# Designing a minibinder against endoribonuclease YbeY

The target was endoribonuclease YbeY from a Planctomycetota bacterium.

Target sequence: MTIAIANRQTLAPLDTKALRSLCRSILRAHGTEANLSLCYVDDAAIRALNAQYHHRDAPTDVLAFPLDDPQDPAAPPQDRVLGDVVVSVQTALAQARRRRIPLARELALYTAHGLLHLLGYDDHTPAQRRAMRRAERAALAAARLL

Starting binder: MELKILRDENGRRYLRLTRAELAELDRENPWNPVFVDVDEDDPNVAYVKLEVGGRPRLIRVEIVD

Structure prediction before any mutation:
């Protein structure tokens, strides 16, 4: 499985090894074999994507774009791309400073959130949000970020 | 630009591109392709997302300069 990372910002350094390890851990915990694309951007770039795809002209913390069906028999696991996760480092940095926590923890949370959406989690109902938060906490605990 | 998709010994797709060619490809697709550091120990490898047979695929790029 390939976890490709595009760093499209200069606001903060990224620990790309840790981010890949986090995503591999989440995928293994869900029995999923697929490739993944991660992109780390500023607020301007994620706002443009949010406007283009969700028709909302506002910054956001993370977007997830599903691509291959993880059960697609025509795409063997080594070829599947589960989707794209786009994270605003600018939002993460501001929130980490406000909450007085490490940037690495905030970035891991946004990355996990986007990946869990691609794995079928949602956050529209209270039950969905509880399941999402539980999975996020498990992922961050496994990465030693709690 | 025109891309020549190659196949390695195992039949996996890859490209050979300069950094200038990667930058041009990146400008043509504003939110993808994905240009990434796949491994901290290999700065000459990247990945781009391209449609192959109507499906998105991550294609390994050997950077040749």
């Amino acid at each position: 499985m390939t976890i490709a990372i595009a760093n499209r910002q200069t606001l903060a350094p990224l620990d790309t090894k840790a981010l890949r390890s986090l995503c591999r851990s989440i995928l293994r915990a869900h029995g999923t074999e697929a490739n993944l694309s991660l992109c780390y951007v500023d607020d301007a770039a994620i706002r443009a994507l949010n406007a283009q795809y969700h028709h909302r002209d506002a910054p956001t913390d993370v977007l997830a774009f599903p691509l291959d069906d993880p059960q697609d028999p025509a795409a063997p696991p080594q070829d599947r791309v589960l989707g794209d996760v786009v994270v605003s480092v600018q939002t993460a940095l501001a929130q980490a400073r406000r909450r007085r926590i490490p940037l690495a923890r905030e970035l891991a949370l946004y990355t996990a959130h986007g990946l869990l959406h691609l794995l079928g989690y949602d956050d529209h109902t209270p039950a969905q949000r509880r399941a999402m938060r539980r999975a996020e906490r498990a992922a961050l605990a496994a990465a030693r970020l709690l | 630009m025109e891309l020549k998709i190659l196949r390695d010994e195992n039949g996996r797709r890859y490209l050979r591109l300069t950094r200038a060619e990667l930058a041009e490809l990146d400008r043509e697709n504003p939110w993808n392709p994905v240009f990434v550091d796949v491994d901290e120990d290999d700065p000459n490898v990247a990945y781009v997302k391209l449609e192959v047979g109507g499906r998105p695929r991550l294609i390994r790029v050997e950077i040749v300069d």

All structures and outcomes here came from computational predictions judged at the interface, with nothing measured experimentally.

## Along the target's strands

Trial 1 put glycine in place of the binder's Val36 and glutamine in place of Tyr47, and scored about level with the starting design. Both positions lay in strands. Val36 had only grazed the target's Ile5 and Ala6, and glycine held no lasting contact. Tyr47 had rested on target Thr2 and Ala4, while glutamine just brushed Thr2. The starting design remained the current lead.

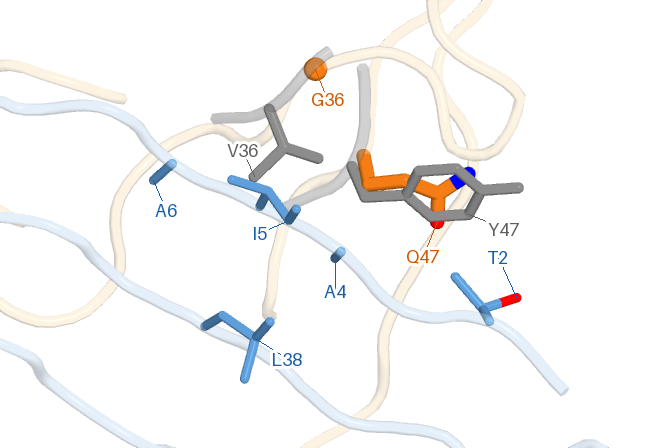
Glycine in place of Val36 and glutamine in place of Tyr47 near target Thr2, Ala4, Ile5 and Ala6, with old side chains gray, new ones orange and target residues blue. Here and below, any dashes link polar atoms that lie close in one sampled model; only those that persist from model to model count as bonds in the text.

With glutamine in place of Glu40, glycine in place of Pro56 and methionine in place of Leu58, trial 2 scored below the current lead. Glu40, in a loop, had skimmed target Lys17, while Pro56 and Leu58, in the fifth strand, had lain against target Leu67 and Ala4, respectively. The variant could not be placed reliably, so a loosening of that strand by flexible glycine was only a guess.

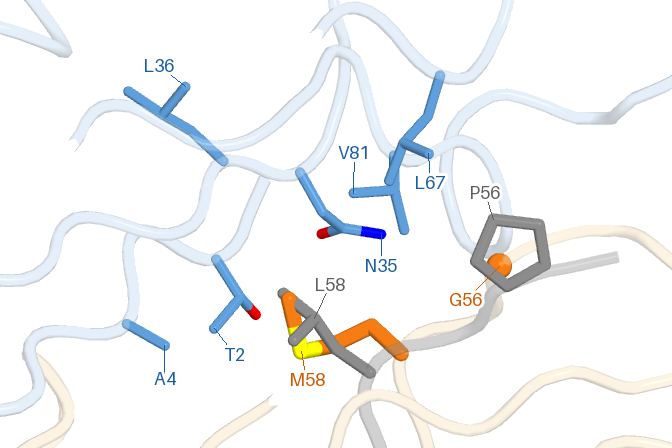
Glycine in place of Pro56 and methionine in place of Leu58, near target Ala4, Leu67 and Val81.

## The target's helix and acidic loop

Trial 3 put leucine in place of Trp31, giving a design expected to be a stronger binder. From its loop, tryptophan had leaned on Leu49 in a target helix. Leucine kept that contact and also reached target Tyr53, Phe65 and Asp84. Nearby, binder Pro30 settled against target Cys39 and Val41, and binder Arg27 gained a backbone hydrogen bond to target Arg8. The smaller side chain probably let the loop nestle into this largely hydrophobic patch. This design became the current lead.

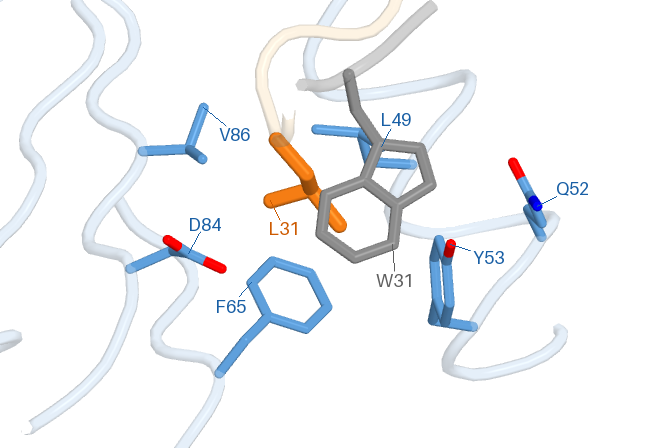
Leucine in place of Trp31, among target Leu49, Tyr53, Phe65 and Asp84.

Leucine in place of Arg55, in trial 4, scored below the current lead. From the fifth strand, arginine had formed salt bridges with the target's Asp68 and Asp72, whereas leucine found no stable partner. Binder Asp41 gained a salt bridge to target Arg20, but binder Pro30 left target Val86. The acidic loop appeared to favor a positive charge here.

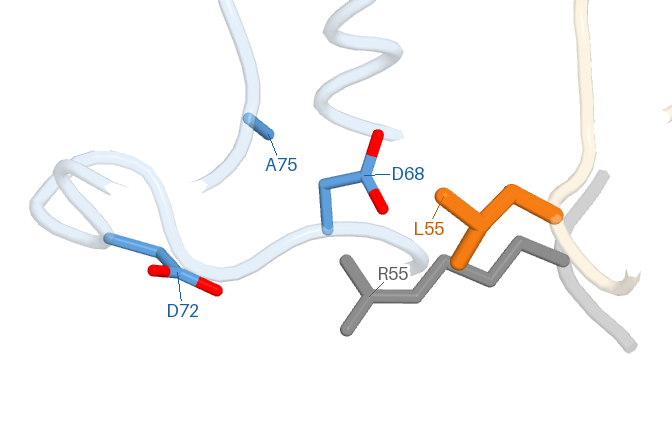
Leucine in place of Arg55, near target Asp68, Asp72 and Ala75.

## The strand pairing at target Ile5

Trial 5 combined glutamate in place of Val36 with tyrosine in place of Asp37 and scored above the current lead. In the third strand, where valine had brushed target Ile5, glutamate hydrogen-bonded to it backbone to backbone and formed a salt bridge with target Arg8. Tyrosine kept aspartate's backbone pairing with target Ile5 and packed against Ile5 and Thr16, giving up a hydrogen bond to Thr16 and a salt bridge to Arg20. Binder Arg27 lost its bond to target Arg8. Fuller strand pairing and packing may have outweighed these losses, though neither mutation was tested alone. Both were carried forward.

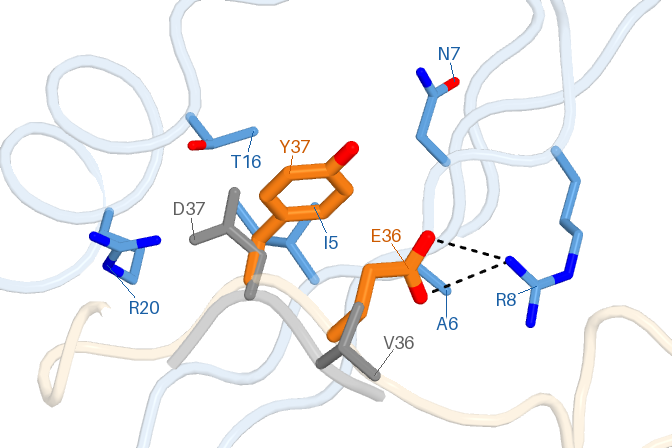
Glutamate in place of Val36 and tyrosine in place of Asp37, beside target Ile5, Arg8, Thr16 and Arg20.

Valine in place of Arg13 and phenylalanine in place of Tyr37 made up trial 6, which was expected to be a much weaker binder. The second strand lost Arg13's salt bridge to target Asp79. Phenylalanine preserved the backbone pairing but no longer lay against target Ile5 and Thr16. Either loss could have been responsible, and new contacts elsewhere with target Thr2 and Ala75 did not compensate.

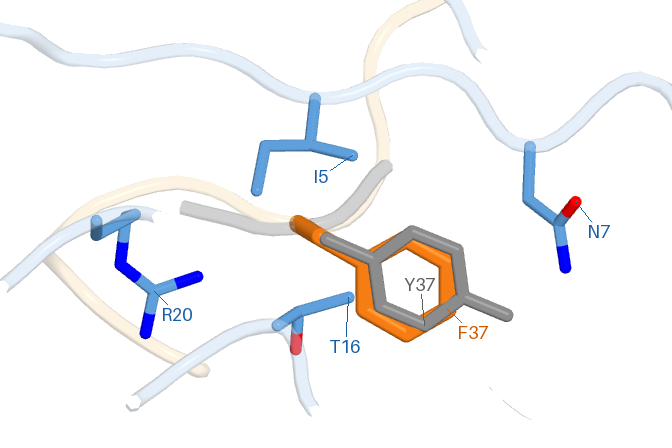
Phenylalanine in place of Tyr37, near target Ile5, Asn7, Thr16 and Arg20.

Trial 7 introduced glutamate in place of Ala20, tyrosine in place of Phe35 and aspartate in place of Glu40, and it scored above the current lead. Position 20, in the binder's helix, stayed clear of the target. Tyrosine covered target Ala4, Ile5, Ala6 and Ser37 just as phenylalanine had, and Asp40 came lightly into contact with target Lys17 and Arg20. Binder Asp41 gained a hydrogen bond to target Thr16, while binder Asp39 lost a salt bridge to target Arg24. These shifts did not clearly explain the gain. All three mutations were kept.

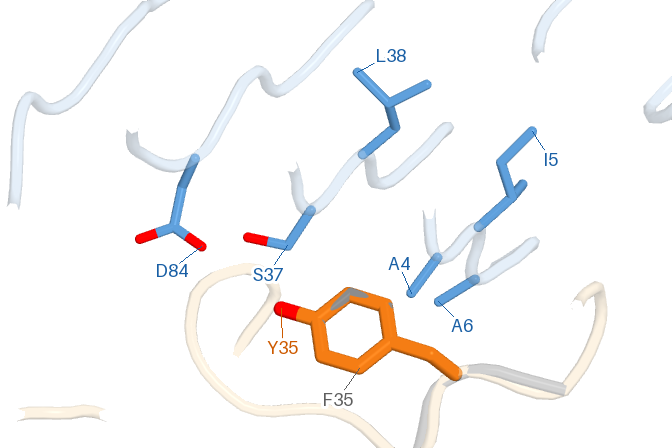
Tyrosine in place of Phe35, beside target Ala4, Ile5, Ala6 and Ser37.

## Around target Asp79, Val81 and Asp84

In trial 8, threonine in place of Asp41, lysine in place of Arg57 and alanine in place of Leu58 scored far below the current lead. Asp41 had engaged Thr16, Lys17 and Arg20 on a target helix. Arg57 had made a salt bridge to target Asp68 and a hydrogen bond to the backbone of target Asp79, and Leu58 had rested on target Ala4 and Val81. Lysine's more limited hydrogen bonding, alanine's small size or the lost negative charge might each have mattered, but no trustworthy arrangement of the complex emerged.

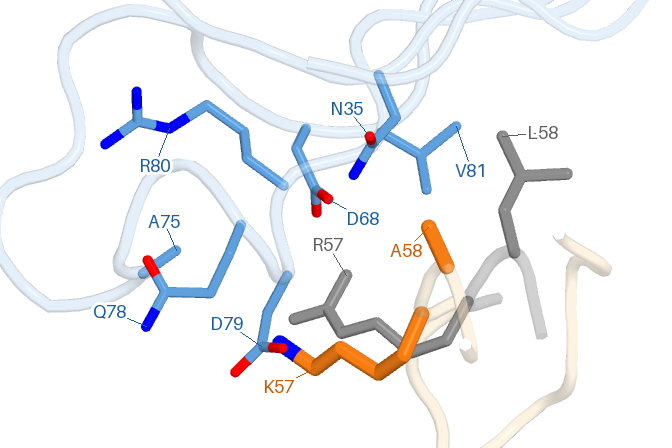
Lysine in place of Arg57 and alanine in place of Leu58, near target Asp68, Asp79 and Val81.

Trial 9, with isoleucine in place of Arg12 and valine in place of Lys49, was expected to be a far weaker binder. Arg12 had only grazed target Gln78, whereas Lys49, in the fourth strand, had formed a salt bridge with target Asp84. Losing the lysine seemed the likelier cause, although the variant's position on the target was uncertain.

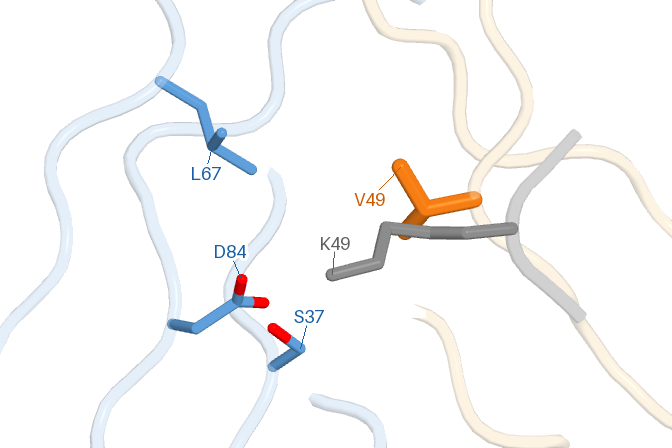
Valine in place of Lys49, near target Ser37, Leu67 and Asp84.

Arginine in place of Tyr35 and lysine in place of Leu58 left trial 10 scoring far below the current lead. Both original side chains had covered target Ala4 and the mostly nonpolar surface around it. Burying charges there would plausibly be costly, but the modelled complex was too uncertain to show new contacts.

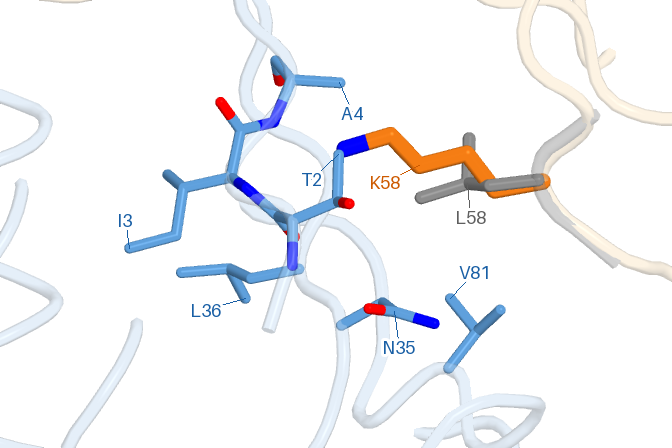
Lysine in place of Leu58, with the variant overlaid on the earlier design's pose, near target Ala4 and Val81.

## The binder's third strand and flanking loops

Trial 11 put phenylalanine in place of Val34, isoleucine in place of Asp40 and alanine in place of Tyr47, and scored far below the current lead. Phenylalanine kept the backbone hydrogen bond to target Arg8 and reached target Leu49, while binder Pro30 came away from target Cys39, Val41 and Leu49. Isoleucine merely brushed target Thr16, and alanine exchanged tyrosine's packing on target Thr2 for a faint contact with Ala4. The new ring may have displaced the proline, though its effect was not isolated.

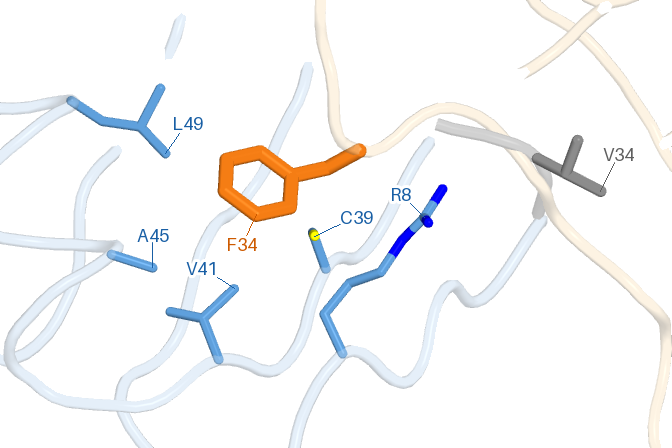
Phenylalanine in place of Val34, with the old binder overlaid on the new pose, near target Arg8, Cys39, Val41 and Leu49.

For trial 12, isoleucine in place of Tyr35, phenylalanine in place of Glu36 and tyrosine in place of Asp41 gave what was expected to be a much weaker binder. Isoleucine scarcely reached target Ala6, and phenylalanine took over Tyr35's surface, suggesting that the strand had shifted. Glu36's backbone pairing and salt bridge disappeared, as did Asp41's hold on the target helix. Binder Pro30 lost packing against target Cys39, Val41 and Leu49, although its loop made new backbone hydrogen bonds to target Arg8.

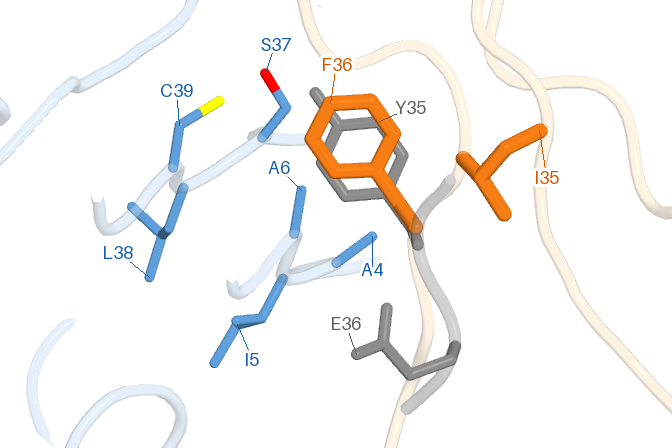
Isoleucine in place of Tyr35 and phenylalanine in place of Glu36, with the old binder overlaid on the new pose, near target Ala4, Ile5, Ala6 and Ser37.

Trial 13 paired phenylalanine in place of Tyr35 with proline in place of Asp41 and scored far below the current lead. Phenylalanine covered the same surface as tyrosine, but proline let go of target Thr16, Lys17 and Arg20. Binder Val34 and Glu36 also lost their bonds to target Arg8, while binder Asp39 gained salt bridges to target Arg20 and Arg24. Because earlier leads had carried Phe35, the rigid, uncharged proline was the more probable cause.

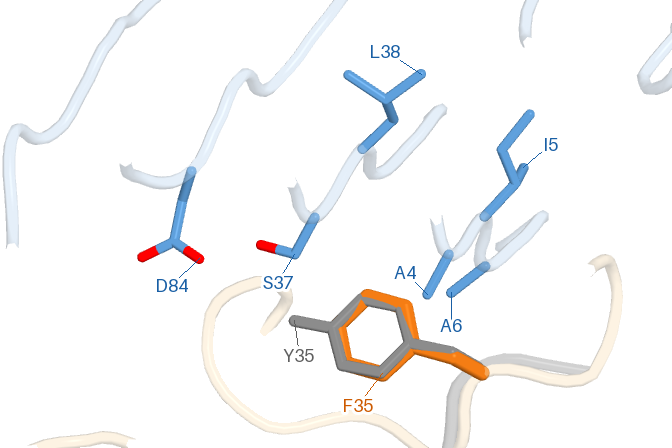
Phenylalanine in place of Tyr35, beside target Ala4, Ile5, Ala6 and Ser37.

## Between target Leu49 and Asp84

With phenylalanine in place of Leu31, arginine in place of Tyr35 and serine in place of Glu36, trial 14 was expected to be a far weaker binder. Phenylalanine retained leucine's contacts except target Asp84. Arginine and serine only skimmed the target strand around Ile5, and the preceding binder loop lost contacts with target Val41, Ala6 and Arg8. The damage seemed to center on the strand pairing, although the mutations could not be separated.

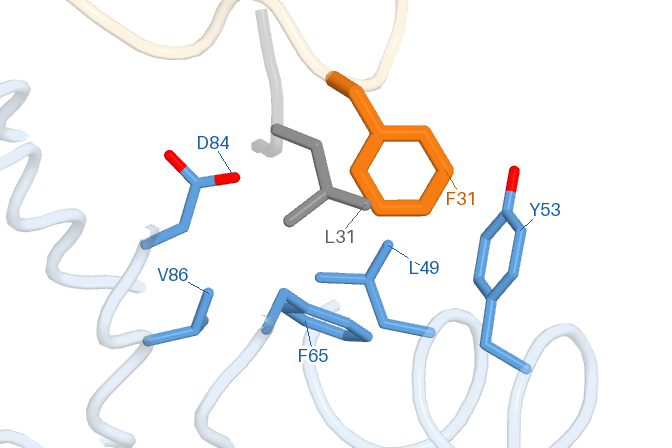
Phenylalanine in place of Leu31, among target Leu49, Tyr53, Phe65 and Asp84.

Trial 15 put tryptophan back in place of Leu31 and scored below the current lead. The bulky ring lay on target Ala48 and Leu49 without reaching Tyr53, Phe65 or Asp84, and binder Pro30 withdrew from target Cys39, Val41 and Leu49. This mirrored trial 3, supporting the inference that leucine helped seat the whole loop.

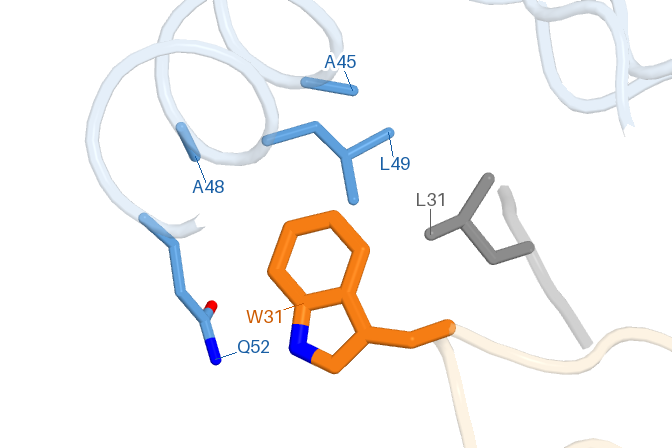
Tryptophan in place of Leu31, with the old binder overlaid on the new pose, near target Ala48 and Leu49.

Alanine in place of Lys49, the sole mutation of trial 16, scored far below the current lead. The salt bridge to target Asp84 vanished, and binder Pro30 again left target Cys39, Val41 and Leu49. A new backbone hydrogen bond from binder Val38 to target Arg20 did not offset this. Consistent with trial 9, the lysine's charge pair appeared to steady the surrounding interface.

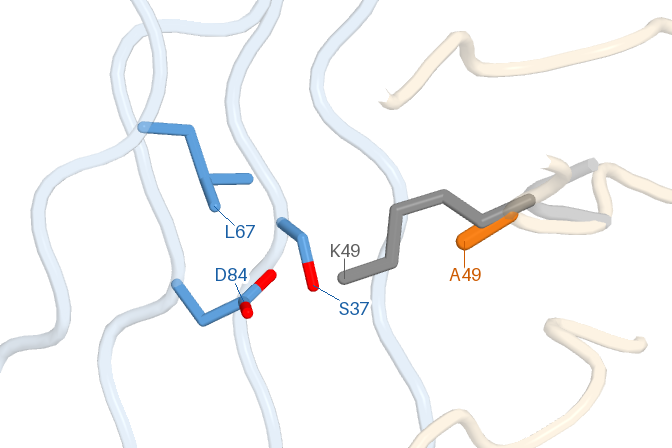
Alanine in place of Lys49, near target Ser37, Leu67 and Asp84.

## The whole interface

The best design came from trial 7 and scored far above the start, carrying the new residues Glu20, Leu31, Tyr35, Glu36, Tyr37 and Asp40. Its interface was predicted with confidence.

Final binder: MELKILRDENGRRYLRLTREELAELDRENPLNPVYEYVDDDDPNVAYVKLEVGGRPRLIRVEIVD

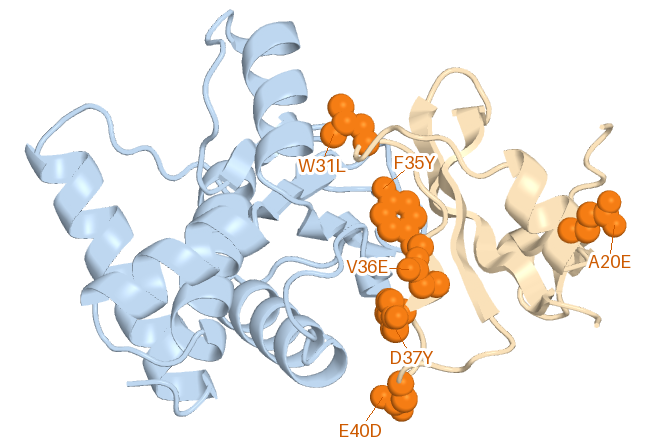
The final complex, with the target pale blue, the binder pale orange and side chains that differ from the start as orange spheres.

The clearest preferences came from single mutations. The predictions favored leucine at binder position 31, fitting beside Pro30 into the target's hydrophobic patch, and the positive charges of binder Lys49 and Arg55, facing target Asp84 and Asp68.

Less directly, they favored a binder strand paired with target Ile5, bearing an aromatic ring at 35, glutamate at 36 for target Arg8, and tyrosine at 37. Combined mutations also suggested keeping binder Asp41 opposite target Arg20, binder Arg13 and Arg57 near target Asp79, and nonpolar packing from binder Pro56 and Leu58. The predictions disfavored tryptophan at 31 and removal of the charge at 49 or 55, along with designs that put charges at 35 and 58, a bulky ring at 34 or proline at 41.